Substitutions in a minibinder against an Actinomycetes glyoxalase

The target was a glyoxalase from Actinomycetes, possibly a single domain of the protein.

Target sequence: MSDGITMLFVETHNWGKTAKFLQRVGFSLDFETDHNSGQLSNGDGAPVFVAEVPESQEPRMGVVVAVPDESVDAELDVVTPFEDTHYGTREMTVRDPDGRTWILRAPK

Starting minibinder sequence: SKEREKKKKELLEAIKNAKDSEEKSNLGMQLYYFIKSVGKIKGVDIKSLVLVVKGGKIILTMNEKVYEFVYENIVKDFEKLFKEANIEVKVKD

The two are predicted to dock like this:
């Protein structure tokens, strides 16, 4: 059971250029950290969180799915069980049949 | 409400006492969502809100006005924003 896609995460090698790209597409800055990361949104849609990663790391993009609680289907392919994040959320990482990872976020 | 006021106080104290830039950034994010959830300050709708964590400051742009908060004074200065229009951060015009 899910409450839908709540956020897109985007990794980048250059926070400033990626944030500028998103602004040109129609997103607006919500907040910026001093870690070359931040959140952009476009009104009612899911926000985009952008984070800089090292050049040695392939930048990835993924989805965060809101779930009502931590009682998820036992047959999910769990990469990381629910744990606290430093953002104050509870998140689990699962793998889809094609090997892509998805983040499930439960209320804390 | 009492719960909202309690959350505000706890968050501002946490920001004041934040030890490193990661904690300051996370608390800045929480402050952004708190202000957004309030929706109005002194009866004025919050129509645009941007929060930037930078060095020893939080820079808040709210309805095109810029407010700067240094961490050691944030409890006092931010509470004044909620009670009075006396945080004078607009450096231009």
């Amino acid at each position: 059971m899910s409450d839908g896609i709540t956020m897109l995460f985007v990794e980048t090698h250059n926070w400033g250029k990626t944030a500028k790209f998103l602004q040109r597409v129609g997103f607006s800055l919500d907040f910026e950290t001093d870690h070359n990361s931040g959140q952009l949104s476009n009104g009612d849609g899911a926000p985009v969180f952008v984070a800089e990663v090292p050049e040695s790391q392939e930048p990835r993009m993924g989805v965060v799915v809101a779930v009502p609680d931590e009682s998820v289907d036992a047959e999910l392919d769990v990469v990381t069980p629910f744990e606290d994040t430093h953002y104050g959320t509870r998140e689990m990482t699962v793998r889809d049949p094609d090997g892509r990872t998805w983040i499930l976020r439960a209320p804390k | 409400s009492k719960e909202r006021e309690k959350k505000k106080k706890e968050l501002l104290e946490a920001i004041k006492n934040a030890k490193d830039s990661e904690e300051k950034s996370n608390l800045g994010m929480q402050l952004y969502y708190f202000i957004k959830s309030v929706g109005k300050i002194k009866g004025v709708d919050i129509k645009s809100l941007v929060l930037v964590v930078k060095g020893g400051k939080i820079i808040l742009t709210m309805n095109e006005k810029v407010y700067e908060f240094v961490y050691e004074n944030i409890v006092k200065d931010f509470e004044k924003l909620f009670k009075e229009a006396n945080i004078e951060v607009k450096v231009k015009d």

All structures and binding effects described here were predicted from computer models of the interface, and none was measured.

The first candidate, L49A, was predicted to weaken binding greatly relative to the starting design, which served as the template. Binder L49 lay in a loop just before the first strand and only grazed target L29 and D30. With alanine there, the binder could not be placed reliably on the target. Such faint contacts did not explain so large a loss, although the longer side chain may have supported the binder's own structure.

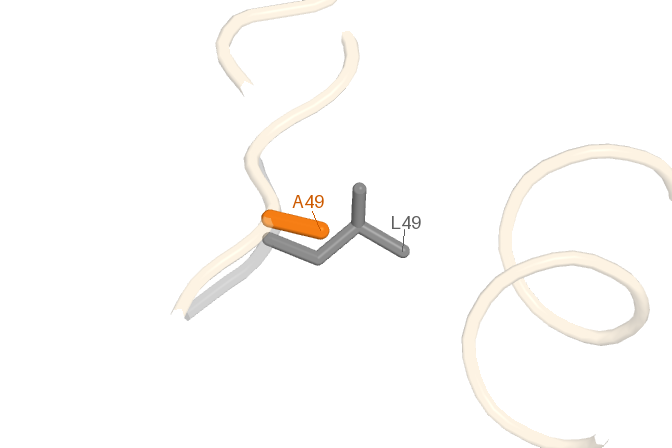
Close-up of L49A, with the old side chain in gray and the new one in orange; target residues, blue in these views, are too distant to be drawn here. These views use one predicted model apiece and draw its polar contacts as dashes; the text counts only contacts that most of the models share.

K54H was predicted to leave binding essentially unchanged. The lysine, on the binder's first strand, made only marginal contact with target D34, and histidine did likewise. Although lysine can pair with aspartate, its positive charge apparently contributed little here. The template was kept.

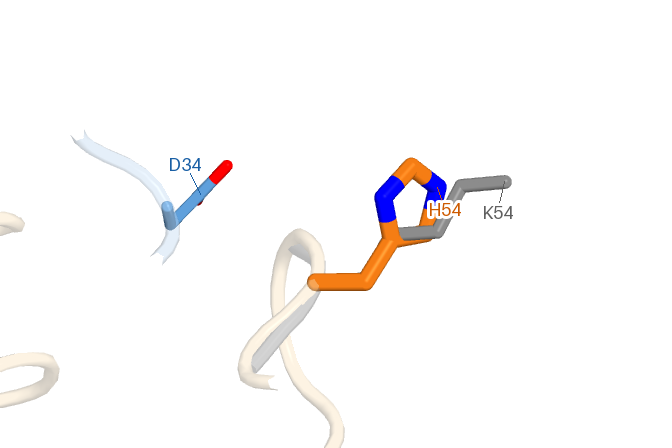
Binder substitution K54H beside target D34.

L49Q+V53I made no appreciable difference to predicted binding and was not adopted. Binder Q49 brushed target L29 and D30 as leucine had. On the first strand, I53 kept valine's backbone hydrogen bonding to target E32 and extended it to D34, but lost the packing against T33. Binder L51 gained contact with target F31, while binder V52 lost contact with target E32. These changes may have offset one another, and the pair showed that position 49 need not be hydrophobic in this combination.

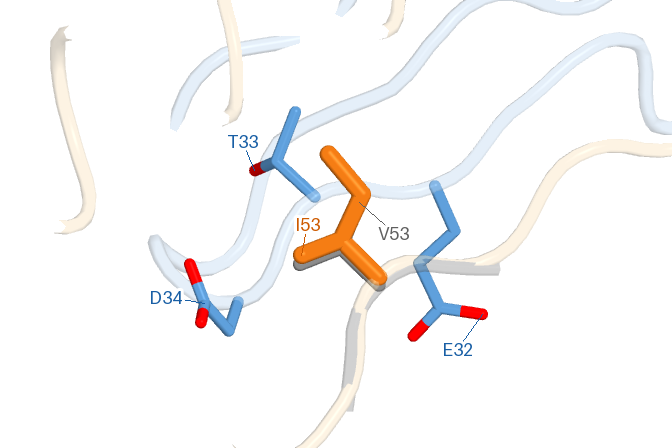
Binder substitution V53I with target E32, T33 and D34.

For S25N, the predicted effect on binding was neutral. Serine, in the binder's second helix, rested against target T33. Asparagine preserved that contact and hydrogen-bonded to both the backbone and side chain of target D34, while binder L51 picked up packing on target F31. Extra hydrogen bonds need not help, since polar groups give up bonds to water to form them. The template retained serine.

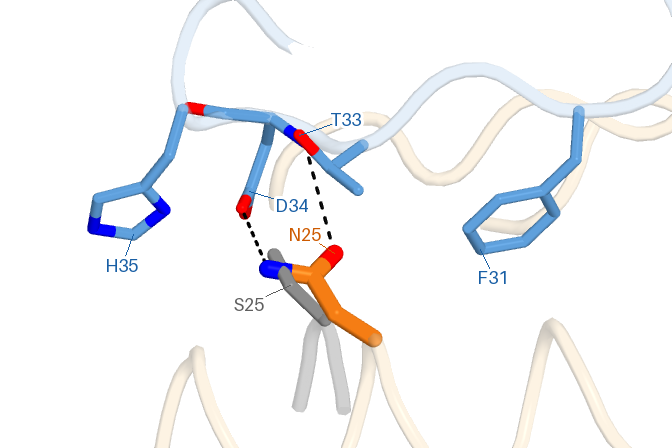
Binder substitution S25N near target F31, T33, D34 and H35.

L51I was predicted to weaken binding sharply. Binder L51 hydrogen-bonded through its backbone to the backbones of target D30 and E32, pairing the binder's first strand with a target strand. The isoleucine candidate gave no dependable model of the complex. Isoleucine branches closer to the backbone and might have disturbed the fit, but it has the same backbone groups, so the contacts offered no clear cause.

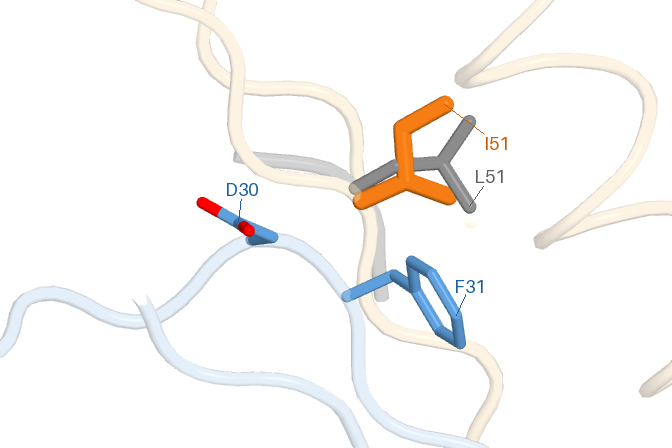
Binder substitution L51I with target D30 and F31.

With M29L, binding was predicted to weaken. The methionine reached from the binder's second helix to the aromatic rings of target F31 and Y87, whereas the leucine candidate had no well-defined position on the target. Methionine's flexible, unbranched side chain probably fitted these rings in a way that the shorter, forked leucine could not.

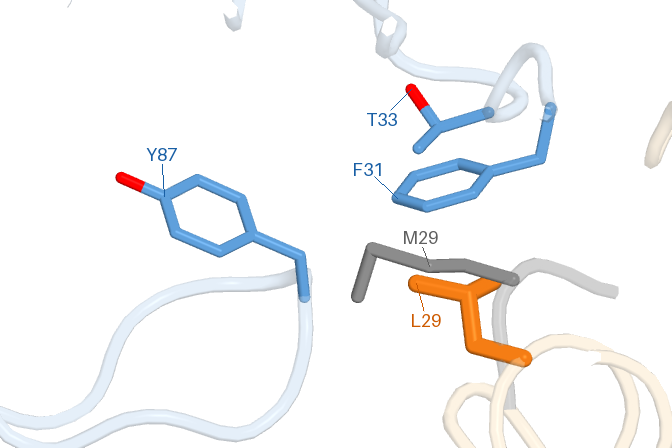
Binder substitution M29L among target F31, T33 and Y87.

L51H was predicted to weaken binding severely. The strand pairing of binder L51 with target D30 and E32 gave way to an uncertain arrangement of the two proteins. A rigid, polar ring may have been a poor replacement for an aliphatic side chain so close to target F31.

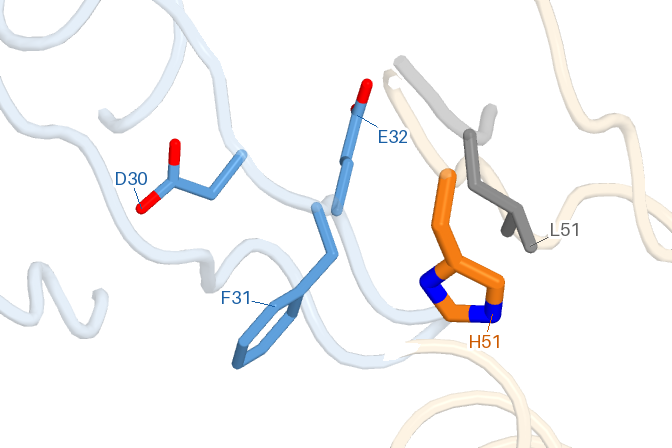
Binder substitution L51H alongside target D30, F31 and E32.

S25L brought a large predicted weakening of binding. Where binder S25 had packed against target T33, leucine left the complex without a trustworthy structure. Asparagine, of similar size, had been tolerated, so bulk alone was an unlikely cause. More plausibly, leucine could not satisfy the polar groups of the target loop from T33 to H35.

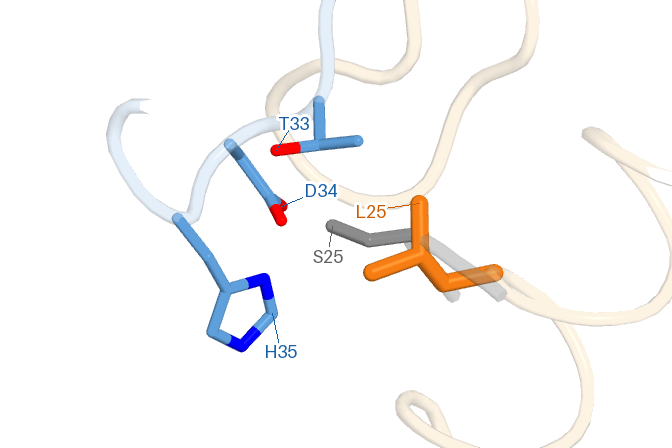
Binder substitution S25L facing target T33, D34 and H35.

Y32H+Y33F was predicted to weaken binding substantially. Both tyrosines sat in the binder's second helix: Y32 hydrogen-bonded to target D30 and packed against D30 and F31, while Y33 touched target F31 and hydrogen-bonded to Q39. The candidate could not be docked with certainty. It had a smaller ring at position 32 and no hydroxyl at 33, but the loss could not be assigned to either substitution alone.

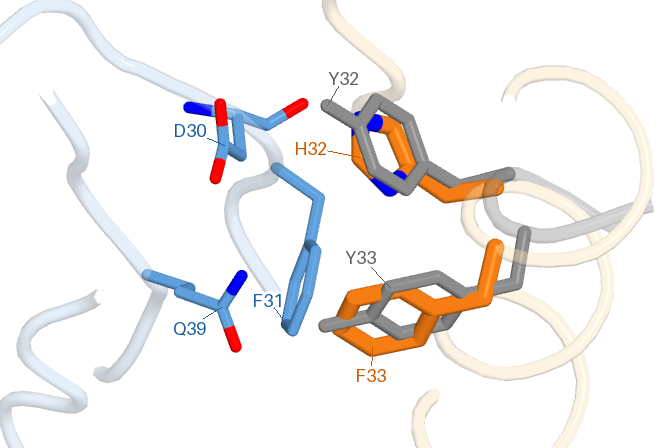
Binder substitutions Y32H+Y33F with target D30, F31 and Q39.

Y32D was predicted to weaken binding, and the starting design remained the template. No reliable interface emerged in place of the binder tyrosine's contacts with target D30 and F31. Aspartate removed the aromatic surface and put a negative charge near target D30, either of which could have been costly.

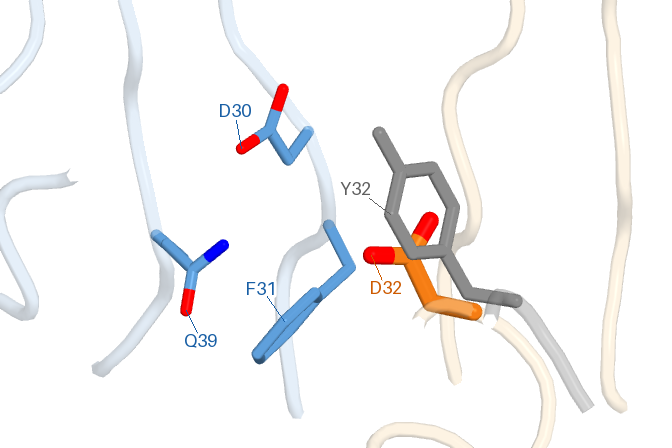
Binder substitution Y32D near target D30, F31 and Q39.

For Y32E, the prediction was a marked weakening of binding. The binder's placement was again unresolved. Glutamate reaches farther than aspartate, but it likewise had no ring to lay against target F31 and carried the same charge as target D30. Extra length evidently could not make up for that chemistry.

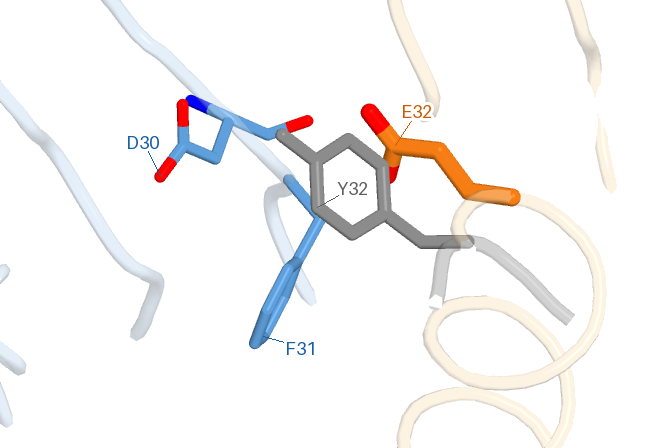
Binder substitution Y32E, laid onto the template's pose, with target D30 and F31.

E22S+Y32W was predicted to strengthen binding and became the new template. Near the start of the binder's second helix, E22 had hydrogen-bonded through its backbone to target H35, which serine only skimmed. Binder W32 kept the packing against target D30 and F31, and its hydrogen bond went to the backbone of D30, where tyrosine's had gone to the side chain. The broader ring and its NH donor offered a plausible explanation, though this candidate could not separate the two substitutions.

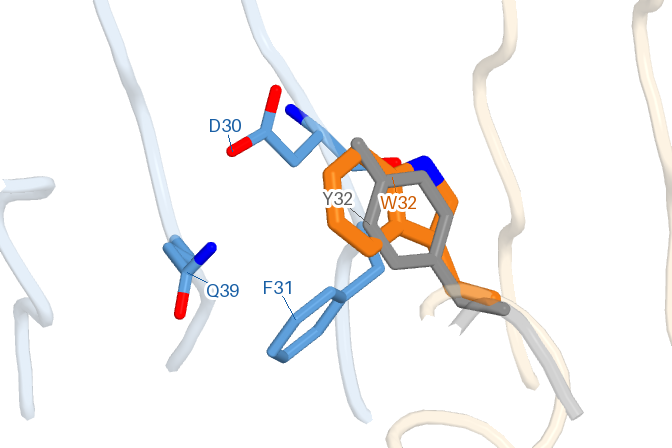
Binder substitution Y32W with target D30, F31 and Q39.

L51H, made on the new template, was predicted to weaken binding greatly. Binder L51 had still been paired with the backbones of target D30 and E32, and histidine once more yielded no credible complex. The same result in two backgrounds suggested that this polar ring was itself unsuited to the position.

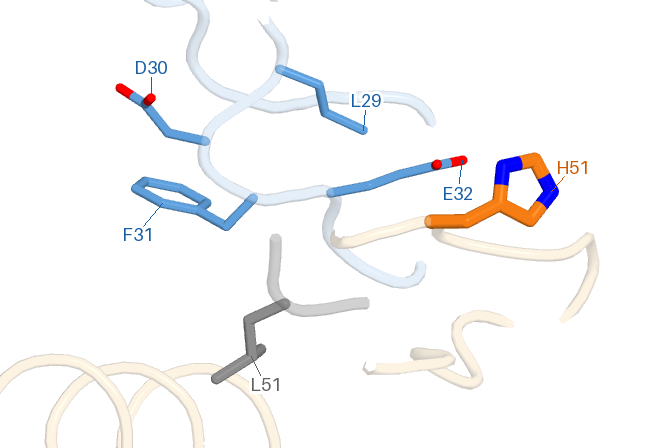
Binder substitution L51H, overlaid on the template's pose, with target L29, D30, F31 and E32.

L51I on this template was predicted to leave binding about the same and was not carried forward. Binder I51 maintained the backbone pairing with target D30 and E32. Binder V53 added backbone bonding to target D34, while binder V52 lost its packing on target E32. The substitution that had been so damaging in the starting design was thus tolerated, perhaps because the improved template held the binder in place more securely.

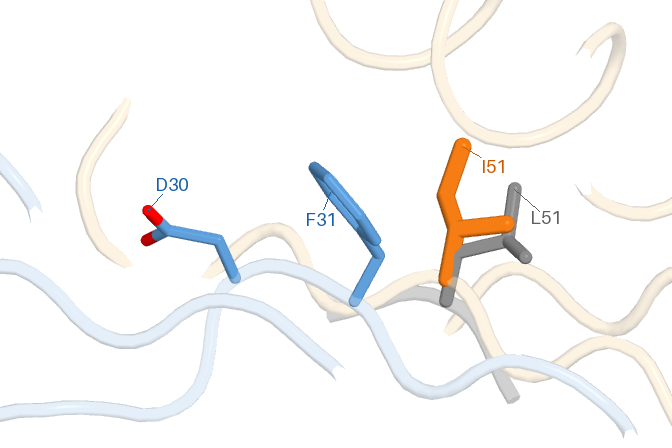
Binder substitution L51I next to target D30 and F31.

S25D was predicted to strengthen binding, and the template was updated to include it. By now, binder S25 both packed on target T33 and hydrogen-bonded to the backbone of D34. Aspartate kept these interactions, packed against D34 and formed a hydrogen bond to target H35. Binder V53 also gained backbone bonding to target D34. A compact carboxylate probably suited the loop's backbone NH and histidine, despite the nearby acid. Asparagine had not bonded to H35, although it was tried on a different template.

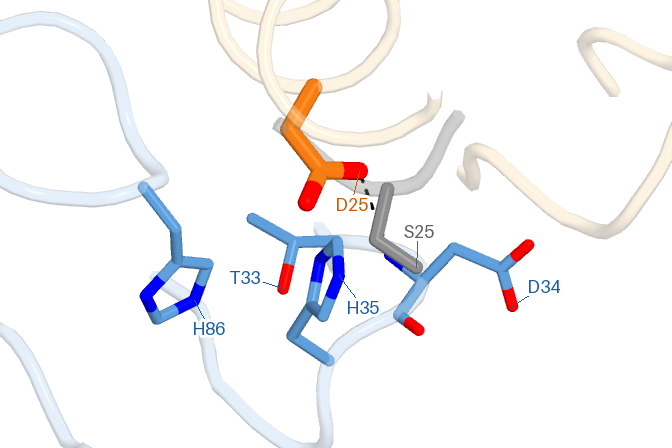
Binder substitution S25D with target T33, D34, H35 and H86.

Y33D had little effect on predicted binding, so tyrosine stayed. In this template, binder Y33 hydrogen-bonded to target Q39, whereas aspartate made no consistent contact with the target. Binder L51 gained packing on target F31, and binder V52 lost it on target E32. The bond to Q39 appeared dispensable here, and position 33 accepted an acid that its neighbor at 32 had not in the starting design.

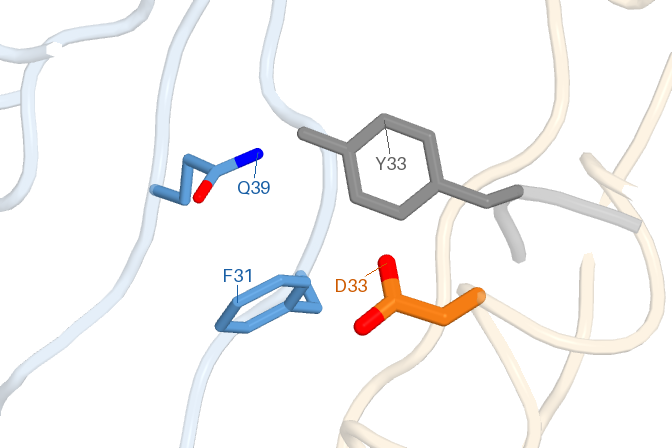
Binder substitution Y33D near target F31 and Q39.

S22I was predicted to strengthen binding and was taken into the template. Binder S22 had made only glancing contact with target H35 and H86, whereas isoleucine packed against H35. Binder N26 also gained a hydrogen bond to the backbone of target H86, and binder Y33 and L51 gained packing on target F31, though binder V52 lost contact with target E32. A larger hydrophobic side chain could cover the histidine ring and may have helped seat the whole helix.

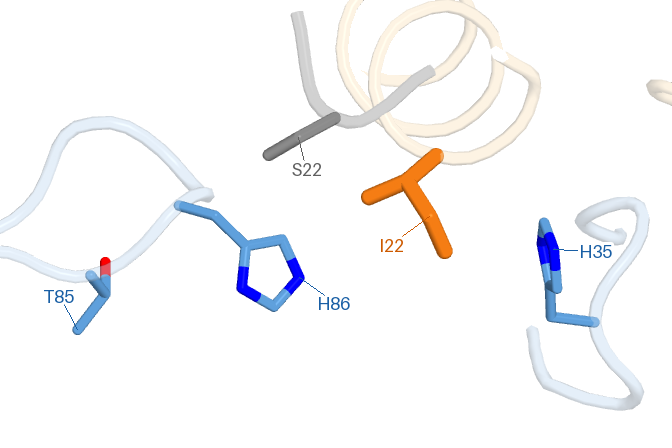
Binder substitution S22I with target H35, T85 and H86.

W32Y was predicted to weaken binding, so the template kept tryptophan. Tyrosine still packed against target D30 and F31, but its hydrogen bond went to the side chain of D30 instead of the backbone. Binder D25 lost packing on target D34 and binder L51 lost it on target F31, while binder V52 regained contact with target E32. This reversion isolated position 32 and showed that tryptophan was favored in this background, probably for its larger ring and backbone-directed hydrogen bond.

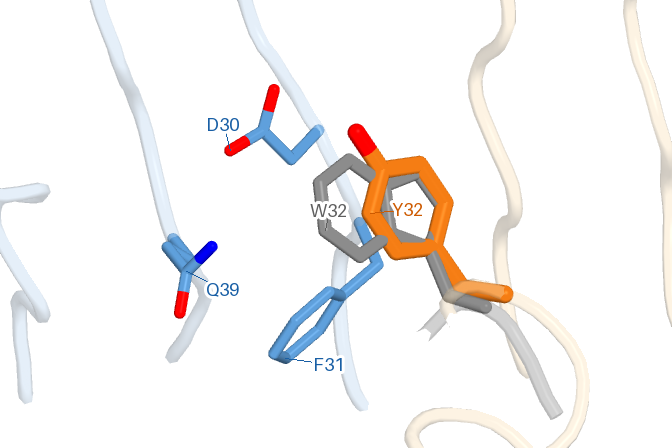
Binder substitution W32Y with target D30, F31 and Q39.

The best design overall differed from the start by E22I+S25D+Y32W. It was predicted to bind far more strongly, and its interface was modelled with confidence.

Final minibinder sequence: SKEREKKKKELLEAIKNAKDSIEKDNLGMQLWYFIKSVGKIKGVDIKSLVLVVKGGKIILTMNEKVYEFVYENIVKDFEKLFKEANIEVKVKD

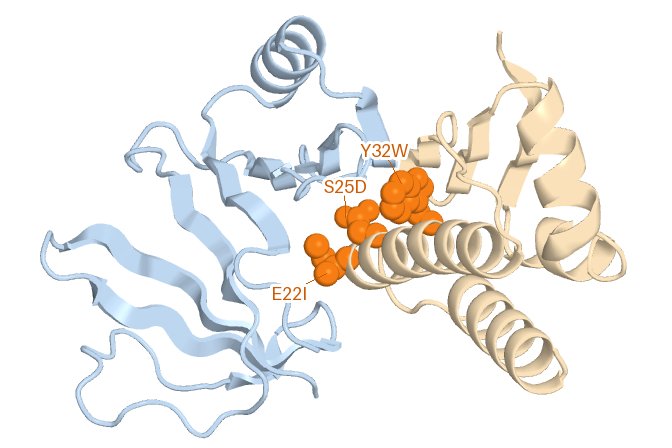
The whole final complex, with the target in pale blue, the binder in pale orange and the side chains that differ from the start as orange spheres.

The predictions favored a binder that paired one strand with the target's backbone from D30 to D34 and laid a helix over F31 and the adjoining loops. Binder L51 and V53 carried the pairing, flanked by V50 against target L29 and by G55 hydrogen-bonding to target D34. Position 51 called for an aliphatic side chain, with leucine the safer choice and isoleucine tolerated only in an improved background.

On the binder's helix, the preferred residues were tryptophan at 32 against target D30 and F31, flexible methionine at 29 against F31, compact and polar aspartate at 25 facing T33 to H35, and hydrophobic isoleucine at 22 on H35. Binder S21 and N26 hydrogen-bonded to target H35 and H86, respectively, but were never varied. Binder positions 33 and 54 appeared more permissive. The predictions argued against acidic residues at binder position 32, leucine at 25 or 29, histidine at 51, and trimming 49 to alanine.